# Fitting a nanobody to a helical patch of MA_4116

The nanobody covers a mostly helical patch of MA_4116, an archaeal DNA-binding protein, along with parts of the neighbouring loops. This surface mixes hydrophobic side chains, notably leucines, with glutamines and positively charged arginines.

Target sequence: MIAMSNMDDELEEIRKRRLAEIQRQQAQQQPSDVQAAYQQEQARAEMEAQKQAILRQILTPEARERLTTLKMSRPALGEQLEMQLISLAQSGRLKAQIDDEQLKTLLMRMQPKKRKTSITRV

Starting nanobody: EVQLVESGGGLVQPGGSLTLSCAASGSPYGFLYMAWYRQAPGKKRELVAGINFFDITDYMDSVKGRFTISRDNAKNSVYLQMNSLRAEDTAVYYCAASKGLTPNGLYWGQGTLVTVSS

Structure prediction before any mutation:
Amino acid sequence: MIAMSNMDDELEEIRKRRLAEIQRQQAQQQPSDVQAAYQQEQARAEMEAQKQAILRQILTPEARERLTTLKMSRPALGEQLEMQLISLAQSGRLKAQIDDEQLKTLLMRMQPKKRKTSITRV
Amino acid sequence: EVQLVESGGGLVQPGGSLTLSCAASGSPYGFLYMAWYRQAPGKKRELVAGINFFDITDYMDSVKGRFTISRDNAKNSVYLQMNSLRAEDTAVYYCAASKGLTPNGLYWGQGTLVTVSS
């Protein structure tokens, strides 16, 4: 399909001011840029839903609440902890859910003493 | 600087026992995974036993029931109790540690020789 799609503007026609159909075919972005962005957002949402499903499977409800609270108050630390837990789950070595006490203990190990709550500002 | 220091290797007769120790330093928050690997002459280094912060352990099949890994988080240390030793357990044993819960990004010790011979 070489030059035939370039029937823009044969002499007798001046309909749409389309410059040249050929000009769009190869270098032109897909008319579905909005569609591609939508699909990209859907893939992100699906990936996040997958992560949350794994976390629900490996954490008790109380531990999950703690992780959620941590991600809101300290996003970087929460993401780091989440990544560690997902990695552990994917290794296939977990035999029981991680409870809140275990998660608390790990969190304290991953950061300075937080009993000094004034340190968590800014 | 991360340092892993092994000790406890030596010569032992078949059926004997040894305890390997490894102390880790140089990470302010310690390590979440520690393990023992071994390498016999002419062979690839292989995992013997690993343990993470949640006490999840992994053992190679040939050592299950004979070897026990344990950890002391306060001392950043891991131990390998080796019982019923066999000639095929002869190898250089290496301590390994990760800052994560799984064996990614391992730091390594210098190794300690274990020889099982009559």

All structures and outcomes here are computed, and none has been checked by experiment. Numbering runs sequentially along each chain, with no antibody scheme. Each variant is built from and compared with the incumbent, the best design so far.

## 1. Phe31 to Ile and Phe54 to Leu

In CDR1, Phe31 hydrogen-bonds through its backbone to target Arg109, while Phe54 in CDR2 rests against target Leu88, Ile98, Gln102 and Leu106. Changing them to Ile and Leu gives a predicted gain, and this variant becomes the incumbent.

Ile31 keeps the backbone bond, and Leu54 retains only target Ile98. Binder Gly30 gains a backbone bond to target Arg109, and binder Leu32 reaches target Arg109 and Met110, though binder Tyr29 leaves that methionine. Smaller side chains may let CDR1 settle closer, but neither edit can be credited alone.

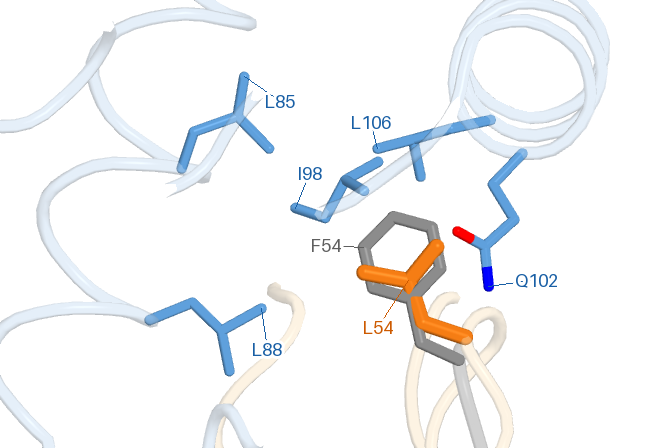
Phe54 to Leu, with the old side chain gray, the new one orange, and target residues including Leu88, Ile98, Gln102 and Leu106 blue. Here and below, any dashes link polar atoms that lie close in one sampled model; only those that persist from model to model count as bonds in the text.

## 2. Pro28 to Glu and Phe53 to Ile

Pro28 makes a backbone hydrogen bond to target Arg109, and Phe53 lies against target Thr105 and Arg109. The pair of edits is predicted to improve binding, so both carry forward.

Glu28 finds no lasting partner, while Ile53 contacts target Thr105 and Leu106. A branched aliphatic side chain may suit that helix better than a ring, although replacing the rigid proline could also contribute.

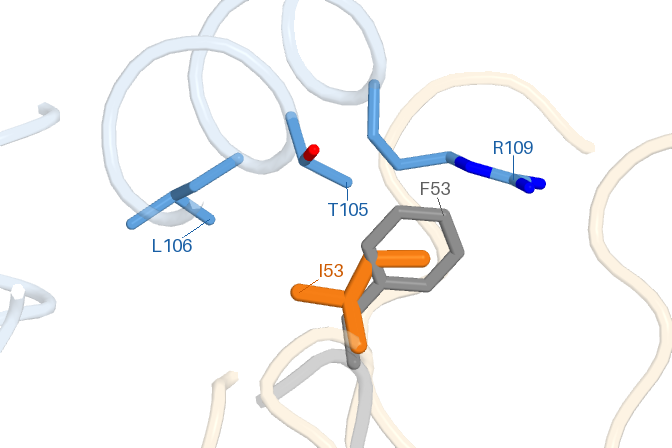
Phe53 to Ile beside target Thr105, Leu106 and Arg109.

## 3. Asn52 to Trp

Asn52 in CDR2 only grazes target Leu88. With Trp here, the predicted loss is large, and the incumbent stays.

The variant cannot be placed reliably on the target, so there are no new contacts to interpret. Plausibly, the bulky indole has no room beside binder residues 53 and 54. A light contact need not mean spare space.

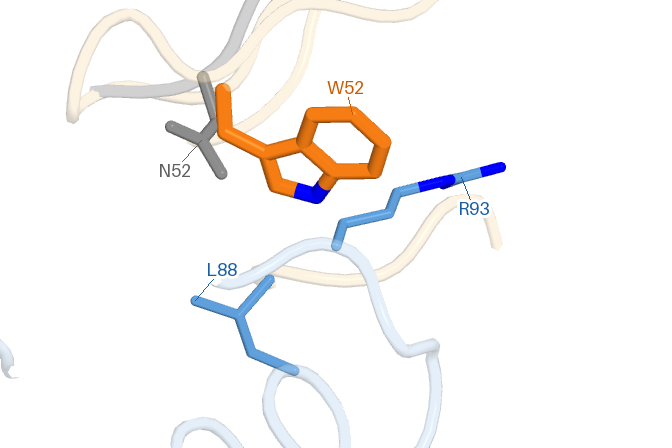
Asn52 to Trp near target Leu88 and Arg93.

## 4. Glu28 to Thr and Asp58 to Ser

Glu28 has no stable contact, whereas Asp58 in CDR2 forms a salt bridge with target Arg93. The variant is expected to be a weaker binder and is set aside.

Thr28 merely brushes target Arg109, and Ser58 hardly reaches target Arg93. Losing the charge pair is the likeliest explanation, though both edits remove negative charge near a basic surface and their effects are not separated.

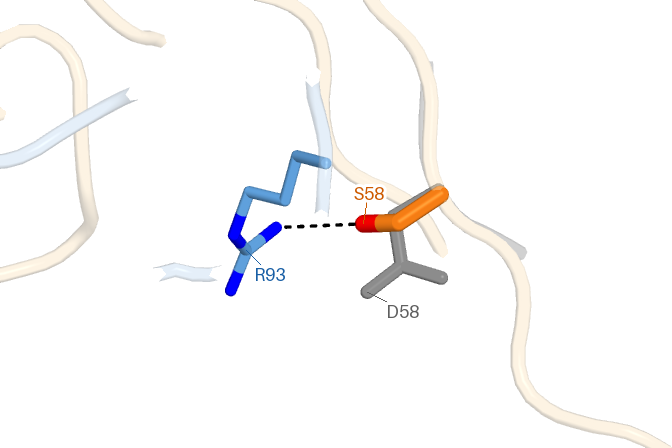
Asp58 to Ser opposite target Arg93.

## 5. Thr102 to Val

Binder Thr102, in CDR3, sits against target Leu88. Valine is predicted to be beneficial, making this the new incumbent.

Val102 keeps that contact and adds target Ser91, while binder Pro103 loses its contact with target Arg93. The edit swaps a hydroxyl for a methyl with little change in shape, which probably makes a better neighbour for the target's leucine.

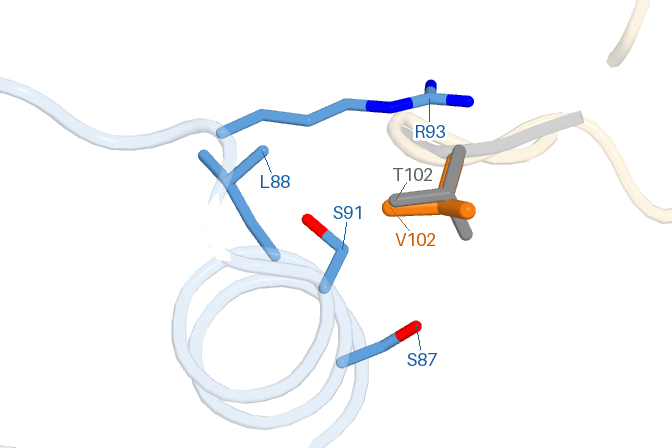
Thr102 to Val among target Ser87, Leu88, Ser91 and Arg93.

## 6. Tyr29 to Glu and Gly100 to Thr

Tyr29 in CDR1 lies along target Arg109, Gln111, Pro112 and Lys113, and Gly100 in CDR3 just reaches target Gln84. Together the edits are predicted to be neutral, and neither is kept.

Glu29 touches target Lys113 and hydrogen-bonds to its backbone, while Thr100 leans on target Gln84. Elsewhere, binder Leu32 leaves target Gln84, binder Ile53 leaves target Thr105, and framework Asn73 loses its hydrogen bond to target Arg109. These gains and losses may cancel.

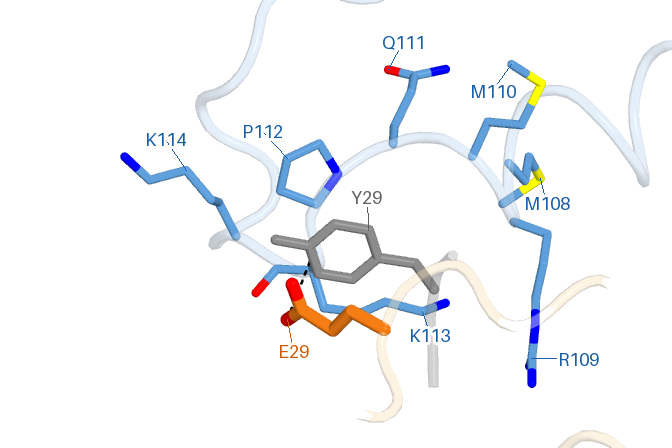
Tyr29 to Glu alongside the target stretch from Met108 to Lys114.

## 7. Glu28 to Asp

In the incumbent, Glu28 makes only glancing contact with target Lys113. Shortening it to Asp leaves predicted binding essentially unchanged, so Glu stays.

Asp28 has no persistent contact. The charge is preserved and there is little interaction to lose, which probably explains the indifference.

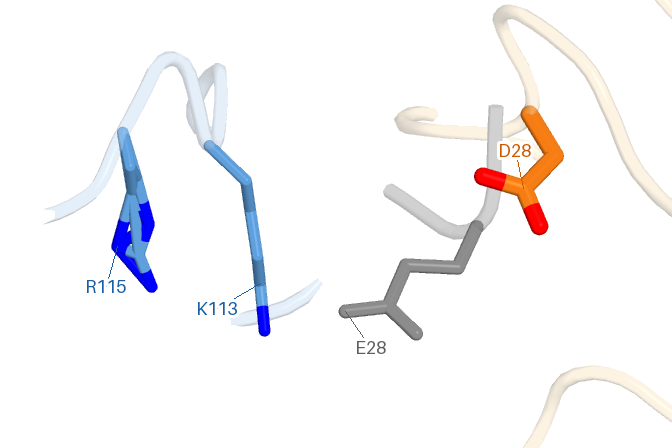
Glu28 to Asp with target Lys113 and Arg115.

## 8. Gly100 to Asn

Gly100, having no side chain, scarcely meets target Gln84. The edit is predicted to be helpful and joins the incumbent.

Asn100 hydrogen-bonds to that glutamine, and binder Pro103 regains target Arg93. Meanwhile, binder Asn73 loses a hydrogen bond to target Arg109, and binder Val102 slips off target Ser91. The new bond is the likely benefit: amides both donate and accept hydrogen bonds, so Asn and Gln pair readily.

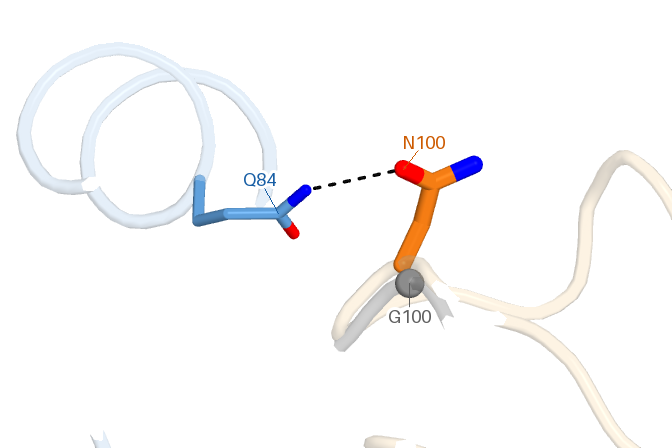
Gly100 to Asn next to target Gln84.

## 9. Leu32 to Val and Val102 to Leu

Leu32 in CDR1 spans target Gln84, Leu106, Arg109 and Met110, while Val102 contacts target Ser87 and Leu88. Exchanging the two residue types is predicted to impair binding severely, and the incumbent is retained.

Val32 holds only target Leu106 and Arg109. Leu102 adds target Ser91 and Arg93, but binder Leu101 loses target Leu88 and binder Pro103 loses target Arg93. Valine may be too short at 32, leucine may displace its neighbours at 102, or both.

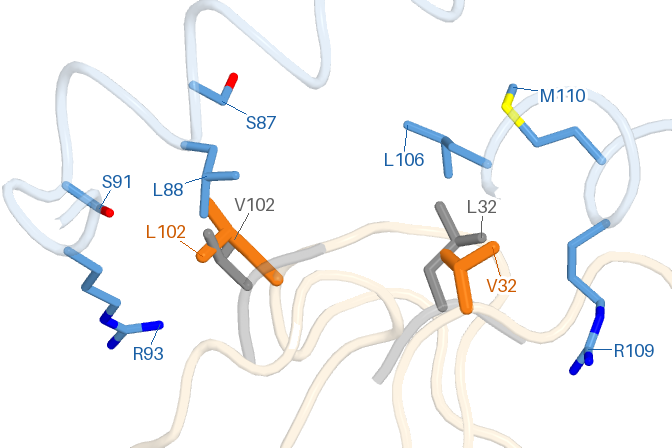
Leu32 to Val and Val102 to Leu, with target residues including Leu88, Arg93, Leu106 and Met110.

## 10. Gly26 to Gln and Leu32 to Tyr

Gly26 in CDR1 has no regular partner, whereas Leu32 touches target Gln84, Leu106, Arg109 and Met110. This variant is expected to be a much weaker binder, so both edits are dropped.

Gln26 stays unengaged. Tyr32 keeps the other contacts but loses target Leu106, and binder Leu54 comes away from target Ile98. Alongside variant 9, this suggests that position 32 needs leucine's size and shape, although neither variant isolates it.

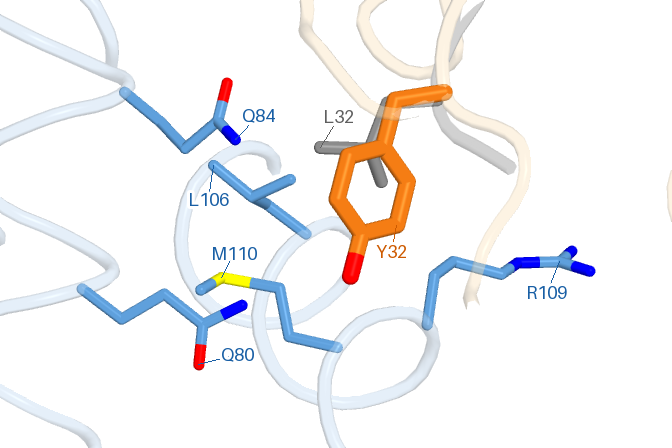
Leu32 to Tyr amid target Gln80, Gln84, Leu106, Arg109 and Met110.

## 11. Ile31 to Leu and Leu101 to Val

Ile31 bonds through its backbone to target Arg109. Leu101 in CDR3 does the same with target Gln84, and also nestles against that residue and target Leu88 and Leu106. The result is a predicted loss, leaving the incumbent in place.

Leu31 loses its hydrogen bond, and Val101 keeps its own but no longer reaches target Leu106. Either loss could be responsible, and a new backbone bond between binder Glu28 and target Lys113 apparently does not compensate.

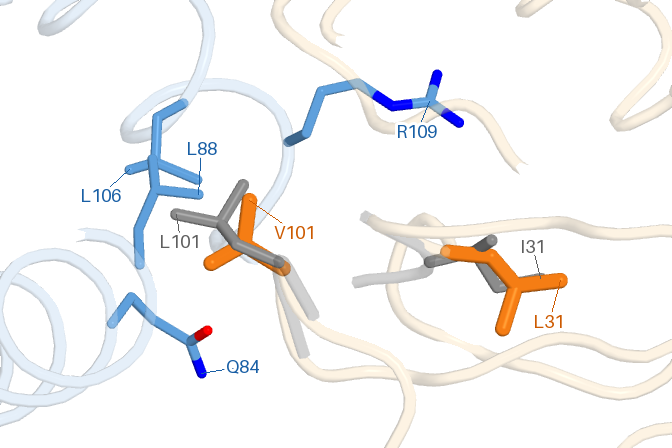
Leu101 to Val and Ile31 to Leu with target Gln84, Leu88, Leu106 and Arg109.

## 12. Tyr29 to Ser and Ile53 to Val

Tyr29 now rests on target Pro112, and Ile53 on target Thr105, Leu106 and Arg109. Trimming both is predicted to be harmless, but brings no advantage and is not adopted.

Ser29 skims target Gln111, Pro112 and Lys113, and Val53 retains only target Arg109. The contacts do not explain why this lost packing costs so little.

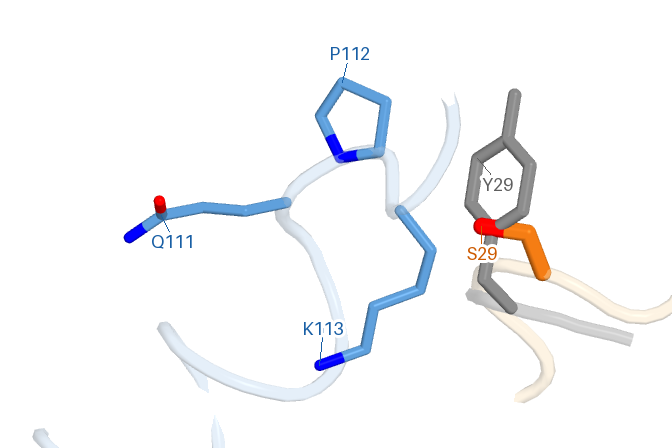
Tyr29 to Ser by target Gln111, Pro112 and Lys113.

## 13. Gly26 to Gln and Leu101 to Thr

Gly26 has no settled contact, while Leu101 touches target Gln84, Leu88 and Leu106 and makes a backbone bond to the glutamine. The combination is predicted to be deleterious and is discarded.

Gln26 grazes target Lys113. Thr101 keeps leucine's partners and adds hydrogen bonds to target Gln84, while binder Leu54 loses target Ile98. Those bonds may not repay the cost of placing a small polar group beside the target's leucines. With variant 11, this hints that 101 prefers a longer hydrophobic side chain, though both variants include another edit.

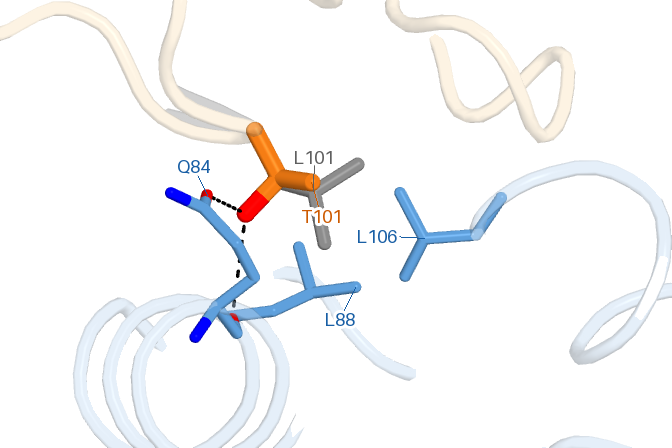
Leu101 to Thr facing target Gln84, Leu88 and Leu106.

## 14. Gly26 to Asp and Tyr29 to His

Gly26 does not engage the target, and Tyr29 lies against target Pro112. Binding is predicted to stay about the same, so the incumbent stands.

Neither Asp26 nor His29 makes a lasting contact, and binder Leu54 loses target Ile98. The tyrosine ring again looks dispensable. Losing the Ile98 contact is tolerated here, so it probably does not by itself explain variants 10 and 13.

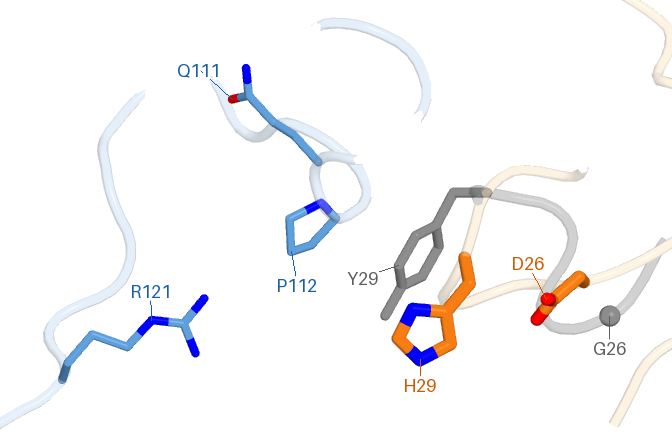
Tyr29 to His and Gly26 to Asp with target Gln111, Pro112 and Arg121.

## 15. Asn100 to Leu

Asn100 hydrogen-bonds to target Gln84. Leucine, roughly similar in shape but nonpolar, is predicted to be harmful, and Asn remains.

Leu100 hardly meets the glutamine. Binder Lys99 gains a backbone bond to it, but binder Ile31 loses its bond to target Arg109. This supports the inference that Asn contributes through its amide rather than by filling space.

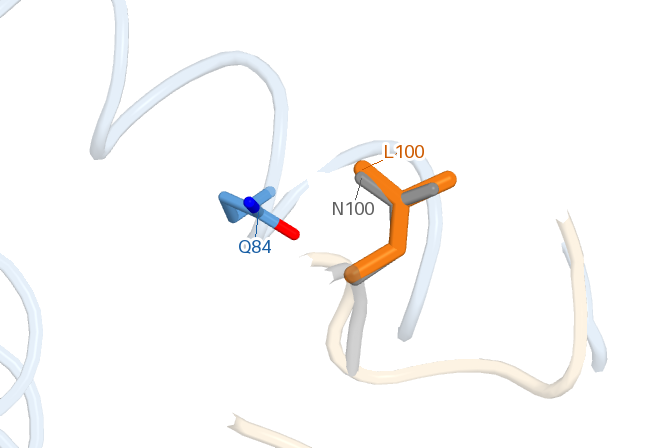
Asn100 to Leu beside target Gln84.

## 16. Gly30 to Asn

Gly30 in CDR1 makes a backbone-to-backbone hydrogen bond with target Arg109. The edit is predicted to be neutral and is not carried forward.

Asn30 gives up that bond, instead resting against the arginine and hydrogen-bonding to target Lys113. Binder Asn73 also settles against target Arg109. It looks like an even trade.

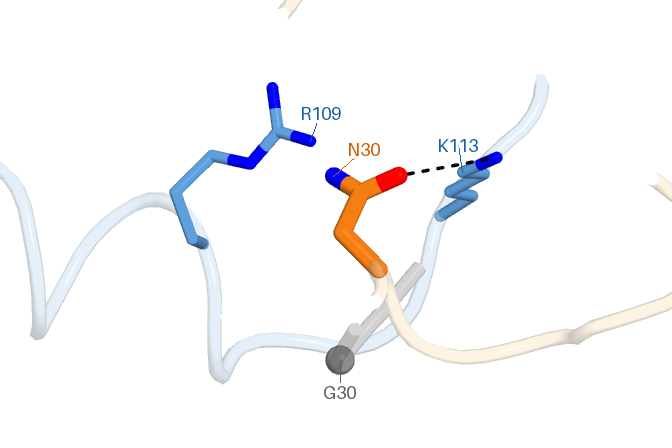
Gly30 to Asn near target Arg109 and Lys113.

## 17. Leu54 to His

Leu54 sits against target Ile98 and Gln102. Histidine brings a large predicted loss, and the incumbent is kept.

No dependable binding arrangement emerges, so the new contacts are unknown. Since the larger Phe is accommodated here in the starting design, polarity is a likelier problem than size: an imidazole may be poorly suited to this largely hydrophobic spot.

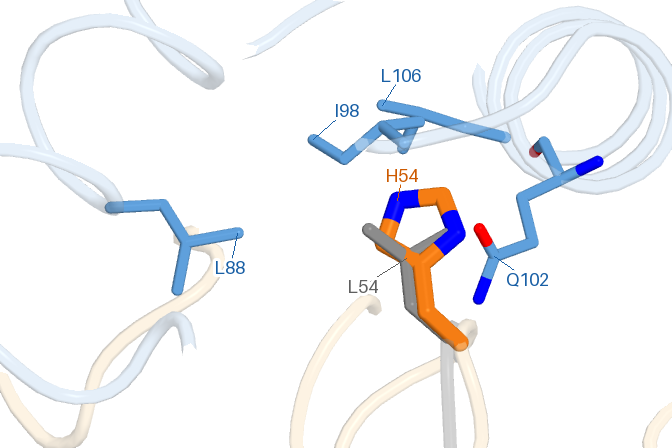
Leu54 to His, laid onto the earlier design's pose, with target Leu88, Ile98, Gln102 and Leu106.

## What this target wants from a binder

The best design overall is variant 8, which is expected to be a much stronger binder than the start. It carries Pro28 to Glu, Phe31 to Ile, Phe53 to Ile, Phe54 to Leu, Gly100 to Asn and Thr102 to Val.

Final nanobody: EVQLVESGGGLVQPGGSLTLSCAASGSEYGILYMAWYRQAPGKKRELVAGINILDITDYMDSVKGRFTISRDNAKNSVYLQMNSLRAEDTAVYYCAASKNLVPNGLYWGQGTLVTVSS

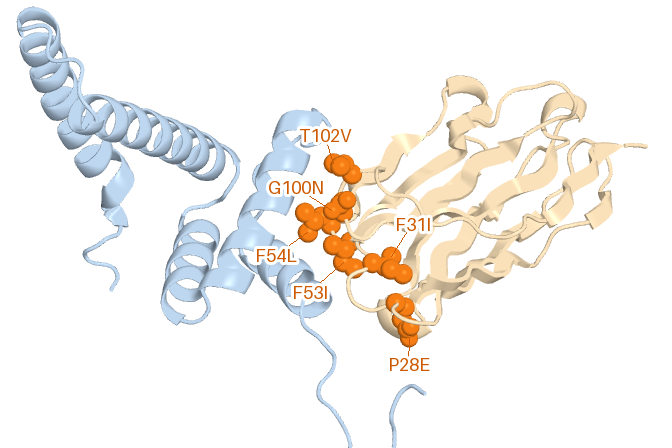
The final complex, with the target pale blue, the binder pale orange, and side chains that differ from the start as orange spheres.

The predictions favor medium-sized aliphatic side chains over target Leu88, Ile98, Leu106 and Met110. On the binder, that means Leu at 32, 54 and 101, Ile or perhaps Val at 53, and Val at 102, with the unedited Ile56 completing the patch. The preferences at 32, 53 and 101 rest on paired edits and are less certain.

Around that core, they favor matched polar partners: binder Asn100 for target Gln84 and probably binder Asp58 for target Arg93. Target Arg109 is held by the CDR1 backbone at 30 and 31 and by framework Asn73 and Asn76. Binder positions 28 and 29 appear permissive, and 30 accepts Asn.

The predictions disfavor Trp at binder position 52, His at 54 and Leu at 100. More tentatively, they argue against resizing Leu32, shortening Leu101 or removing the charge of Asp58.